Interviewer: What surface of the target does this antibody Fv cover?

Designer: It covers a largely hydrophobic helical patch on a bacterial STAS/SEC14 domain-containing protein, along with neighbouring loops and several lysines. Every structure and outcome here comes from computation, with nothing measured.

Interviewer: Numbering runs sequentially along each chain, without an antibody scheme.

The target is: MDRVKYLNHKGREILVQDLTDSKNIDENIAVFDRTQGIIAGRPEKSVLLLTVLVNTHYSPQAVDRLKRFSVEVTPHIKASAAVGITGIKKVVYQTLSALIGRKIHLFDSIDRALDWLAEQE

The starting design is: VH: QVQLPESGPRLVKPSETLSLTCSVSGESITKYPASYTWIRQHPGKGLEWIGNINNEGDTNYSPSLKTRLTISIDTSKNQFYLRLNSATAADTAVYYCARLVVLFSLDSPDVTVYDVWGQGTTVTVSS VL: DIVMTQSPLSLPVTPGEPASISCRSSQSSLDRNVDNDVDWYLQKPGQSPQLLIYLISNRASGVPDRFSGSGSGTYFTLKISRVEAEDVGVYYCMQEGPDYDTFGQGTKVEIK

What comes of heavy-chain F104M together with light-chain A60L?

Designer: Computed binding goes up greatly, and both substitutions enter the parent sequence, the best design so far. In CDR-H3, Phe104 lies against target Lys67, Thr95, Leu96 and Leu99. Met104 keeps these and adds Val92, perhaps because a flexible side chain fits the helices more closely. Light-chain position 60 makes no lasting contact either way, though this trial cannot separate the substitutions.

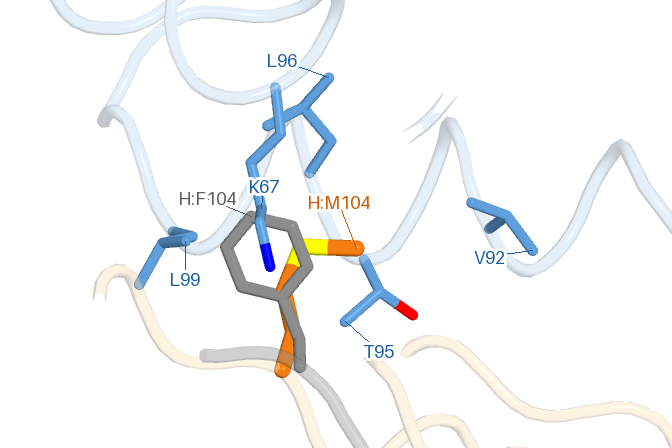
Heavy-chain F104M, old side chain gray and new orange, with target Lys67, Val92, Thr95, Leu96 and Leu99 in blue. Dashes in these pictures mark polar contacts in a single prediction; the text follows the consensus of the predictions, so the two can differ.

Interviewer: How does heavy-chain E56D fare?

Designer: Computed binding is about level, so Glu56 stays. Shortening this CDR-H2 acid trades a salt bridge with target Lys103 for one with Lys90, apparently an even exchange.

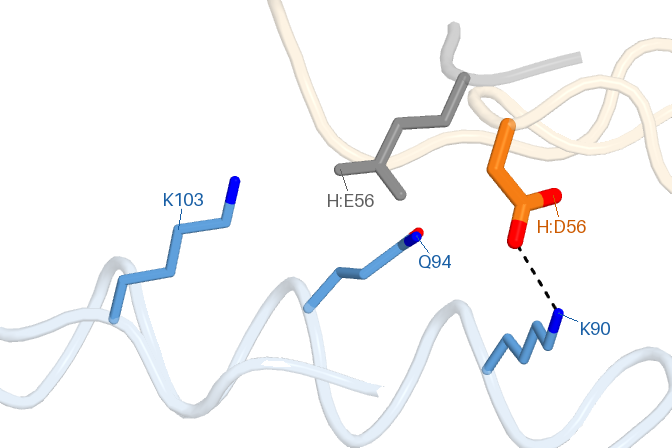
Heavy-chain E56D with target Lys90, Gln94 and Lys103.

Interviewer: And light-chain N33L with D35N?

Designer: The pair underperforms in silico and is dropped. In CDR-L1, Asn33 hydrogen-bonds to target Lys23, Asn55 and His57, while Asp35 bonds to His57 and the Tyr58 backbone. After substitution the pose shifts: Leu33 rests against target Tyr58, Lys89 and Val92, and Asn35 retains only packing with Pro60. The new packing probably fails to repay the lost polar network.

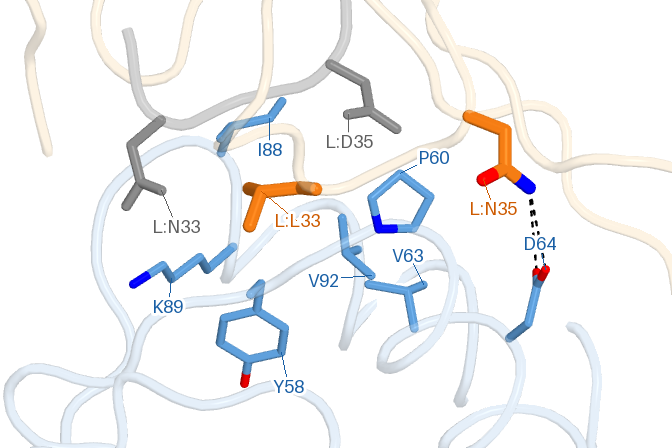
Light-chain N33L and D35N, the old binder overlaid on the new pose, near target Tyr58, Pro60, Lys89 and Val92.

Interviewer: What about light-chain D35N alone?

Designer: It is predicted to bind worse, so Asp35 remains. The amide loses the acid's steady contacts with target His57 through Pro60, and light-chain Asn33 loses its bonds to target Lys23 and Asn55. Since the side chains are similar in size, charge or hydrogen-bonding pattern seems to matter.

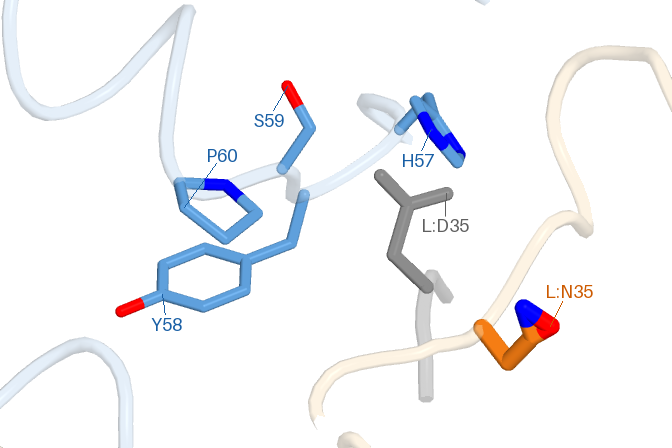
Light-chain D35N with target His57, Tyr58, Ser59 and Pro60.

Interviewer: What does heavy-chain M104L do?

Designer: Computed binding goes down, and Met104 stays. Methionine reaches target Lys67, Val92, Thr95, Leu96 and Leu99, whereas leucine only grazes Thr95. The backbone bond from heavy-chain Ser108 to target Lys67 also disappears. Hydrophobicity alone appears insufficient, with the shorter, branched side chain fitting poorly.

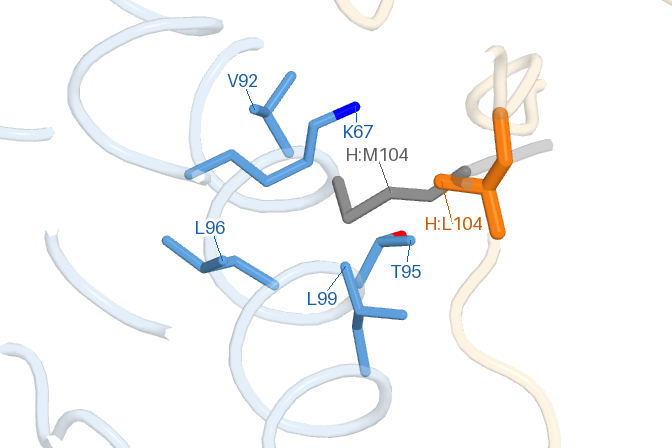
Heavy-chain M104L with target Lys67, Val92, Thr95, Leu96 and Leu99.

Interviewer: And heavy-chain M104F, restoring the original residue?

Designer: It underperforms by a large margin in silico and is discarded. The ring misses target Val92 and Leu96, heavy-chain Leu106 leaves target Val71, and heavy-chain Ser108 again loses its bond. Because light-chain Leu60 is still present, this trial isolates position 104 and points to methionine as the main source of the earlier gain.

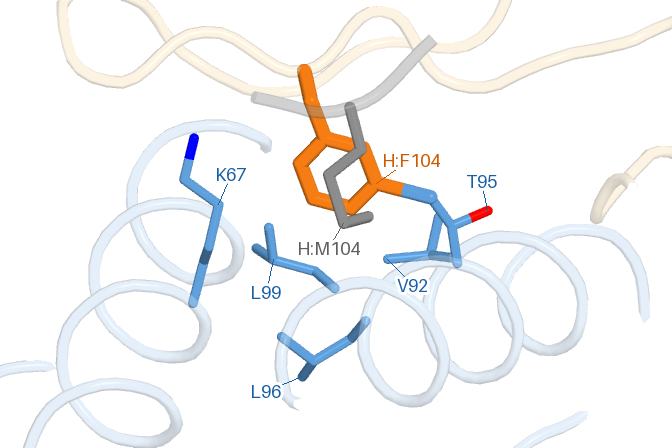
Heavy-chain M104F with target Lys67, Val92, Thr95, Leu96 and Leu99.

Interviewer: What happens with heavy-chain N54R?

Designer: It is predicted to bind about as well, leaving the parent sequence unchanged. Asn54 in CDR-H2 only brushes target Lys90 and Gln94. Arginine lies against Lys90 and Val91, but brings positive charges together, and the salt bridge from heavy-chain Glu56 to target Lys103 is lost. These effects may cancel.

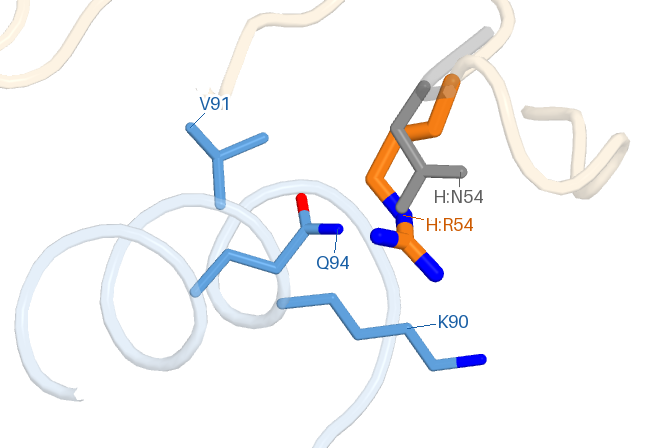
Heavy-chain N54R with target Lys90, Val91 and Gln94.

Interviewer: How about heavy-chain D115E?

Designer: It outperforms the parent sequence in silico and is carried forward. Neither acid at this CDR-H3 position steadily touches the target. Elsewhere, heavy-chain Pro33 gains contact with target Ala98, so an indirect adjustment is possible, but the contacts offer no clear explanation.

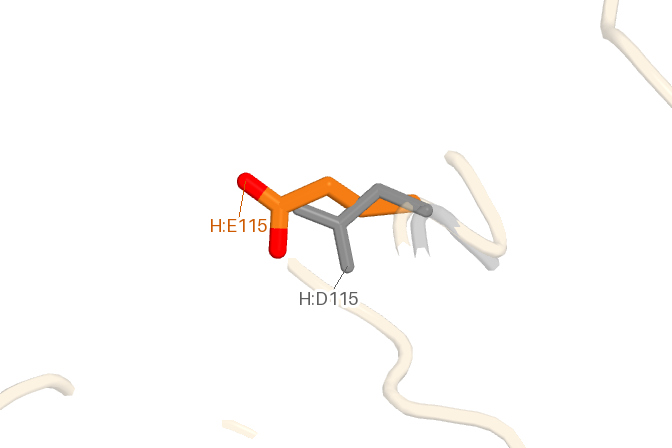
Heavy-chain D115E, with no target residue close enough to draw.

Interviewer: What follows from heavy-chain N52R with D58S?

Designer: Computed binding goes down sharply, and neither is kept. In the parent sequence, Asn52 skims target Ile88 and Asp58 forms a salt bridge with target Lys90. The variant cannot be placed reliably, so its contacts are unknown. Adding a bulky cation and removing an acid near a lysine may be unfavorable, but neither substitution can be singled out.

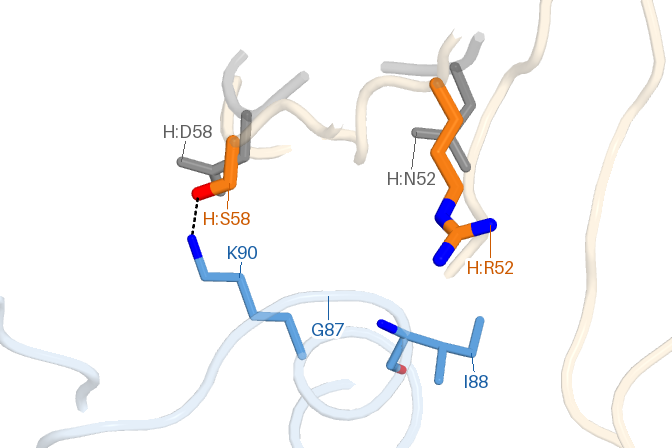
Heavy-chain N52R and D58S with target Gly87, Ile88 and Lys90.

Interviewer: And light-chain P98D with Y100L?

Designer: This CDR-L3 pair is predicted to bind worse and is left out. Position 98 keeps its backbone bond to target Ile88, which position 100 still touches only lightly. Elsewhere, heavy-chain Pro33 leaves target Ala98 and light-chain Leu55 leaves target Pro60, while CDR-L1 gains contacts. These mixed changes leave the cause unclear.

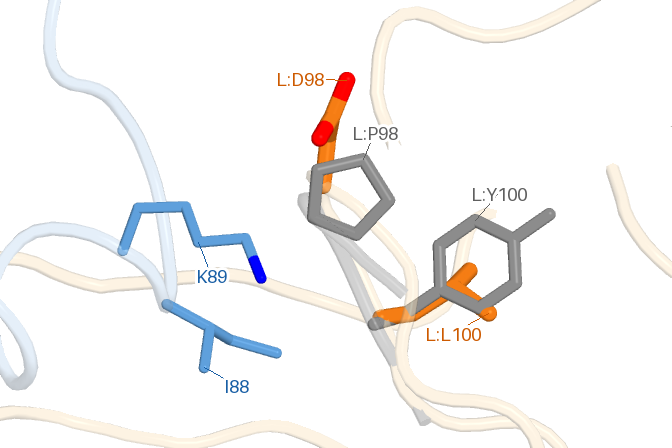
Light-chain P98D and Y100L with target Ile88 and Lys89.

Interviewer: What does light-chain D35N do now that heavy-chain Glu115 is present?

Designer: It again underperforms in silico, and Asp35 is retained. Asparagine gives up the bonds to target His57 and Tyr58 and merely grazes Pro60. Light-chain Asn33 also loses bonds to target Lys23, Asn55 and Tyr58, suggesting that the acid helps position the surrounding loop.

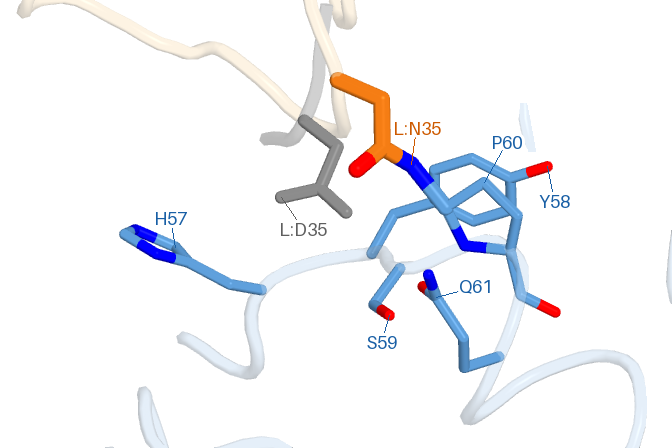
Light-chain D35N with target His57 through Gln61.

Interviewer: How does the same exchange fare at heavy-chain D107N?

Designer: Computed binding holds roughly steady, so the parent sequence stands. Either residue only brushes target Arg68, and light-chain Asp35 gains a bond to target Ser59 without evident benefit. This CDR-H3 charge seems dispensable.

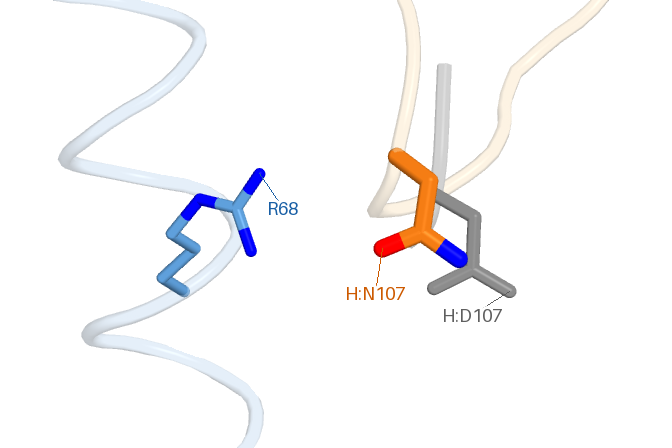
Heavy-chain D107N with target Arg68.

Interviewer: What about heavy-chain V102F?

Designer: It is predicted to bind far worse, so Val102 stays. Valine sits against target Val91, Val92 and Thr95, and phenylalanine swaps Val91 for Val63. Heavy-chain Leu106 loses target Val71, and heavy-chain Ser108 loses its bond to target Lys67. The larger ring probably displaces the rest of CDR-H3.

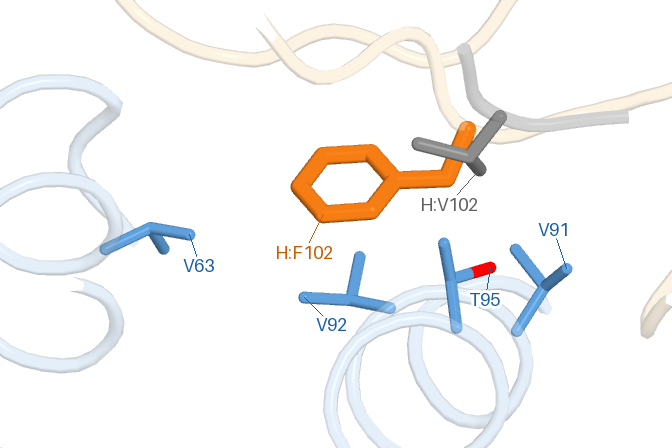
Heavy-chain V102F with target Val63, Val91, Val92 and Thr95.

Interviewer: And heavy-chain D58E?

Designer: Computed binding goes down, and Asp58 is kept. Both acids lie against target Lys90 and form a salt bridge with it, so the contacts do not explain the decline. The longer side chain might cost more to hold in place.

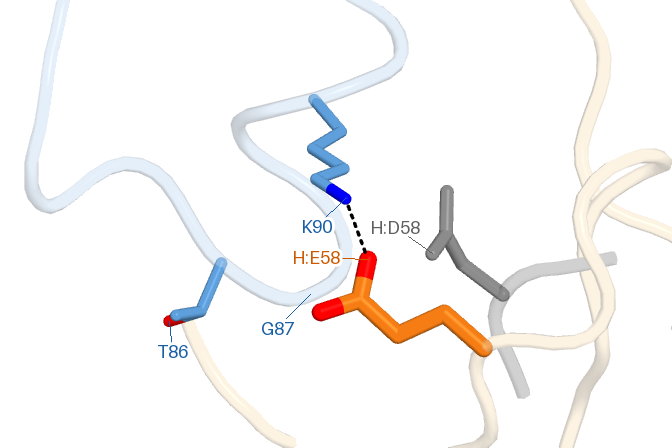
Heavy-chain D58E with target Thr86, Gly87 and Lys90.

Interviewer: What comes of heavy-chain Y114E?

Designer: It is predicted to bind better and joins the parent sequence. Neither residue at this CDR-H3 position holds a target contact, but the pose shifts. Heavy-chain Leu100 gains target Val91, and heavy-chain Val111 gains target Pro60 and Val63. Meanwhile heavy-chain Asp58 loses its salt bridge, and heavy-chain Asn60 and Val102 leave target Gly87 and Thr95, respectively. The benefit may come indirectly from this new hydrophobic packing.

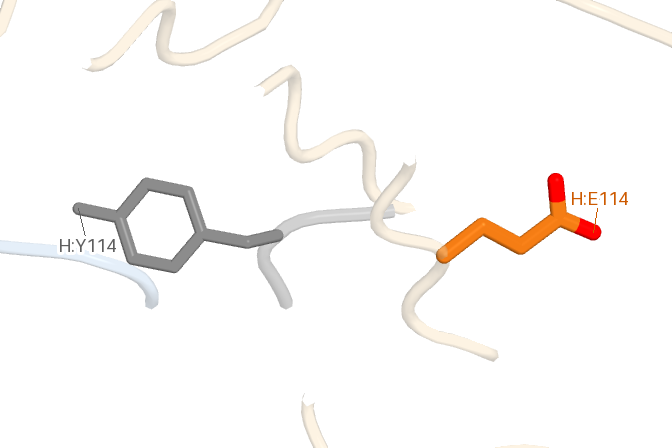
Heavy-chain Y114E, the old binder overlaid on the new pose, with no target residue close enough to draw.

Interviewer: Which design is best overall?

Designer: The one carrying heavy-chain F104M, Y114E and D115E with light-chain A60L. It is predicted to bind far better than the start, with a confidently modelled interface.

Its sequence is: VH: QVQLPESGPRLVKPSETLSLTCSVSGESITKYPASYTWIRQHPGKGLEWIGNINNEGDTNYSPSLKTRLTISIDTSKNQFYLRLNSATAADTAVYYCARLVVLMSLDSPDVTVEEVWGQGTTVTVSS VL: DIVMTQSPLSLPVTPGEPASISCRSSQSSLDRNVDNDVDWYLQKPGQSPQLLIYLISNRLSGVPDRFSGSGSGTYFTLKISRVEAEDVGVYYCMQEGPDYDTFGQGTKVEIK

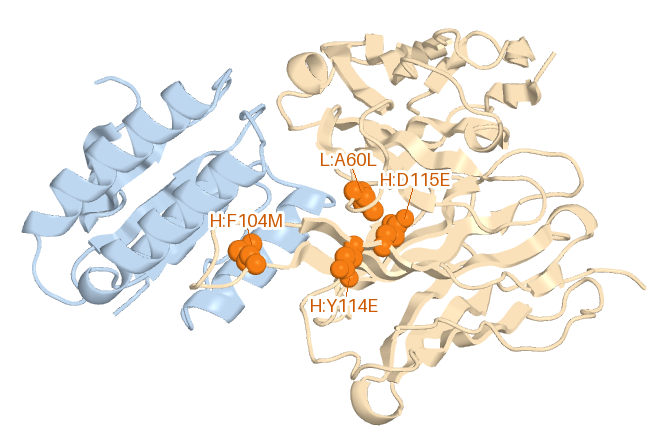
The final complex, target pale blue and binder pale orange, with side chains that differ from the start as orange spheres.

Interviewer: So what does this target want from a binder?

Designer: The predictions favor closely fitted aliphatic side chains in CDR-H3: flexible Met104 against target Thr95, Leu96 and Leu99, and compact Val102 against target Val91 and Val92. Heavy-chain Leu100, Leu106 and Val111 extend that patch, while the backbones of heavy-chain Ser105 and Ser108 bond to target Lys67.

Around it, they favor acids facing lysines. In the final pose, heavy-chain Glu56 pairs with target Lys103, and light-chain Asp35 and Asp37 with target Lys89, while light-chain Tyr54 and Leu55 cover target Tyr58 and Ile88. Glutamates at heavy-chain 114 and 115 are also favored, without steady contact.

They argue against phenylalanine at heavy-chain 102 or 104, leucine at 104, glutamate at 58, the heavy-chain N52R and D58S pair, asparagine at light-chain 35, and the light-chain P98D and Y100L pair. Those comparisons all precede the final shift in pose, so they may not all carry over to it.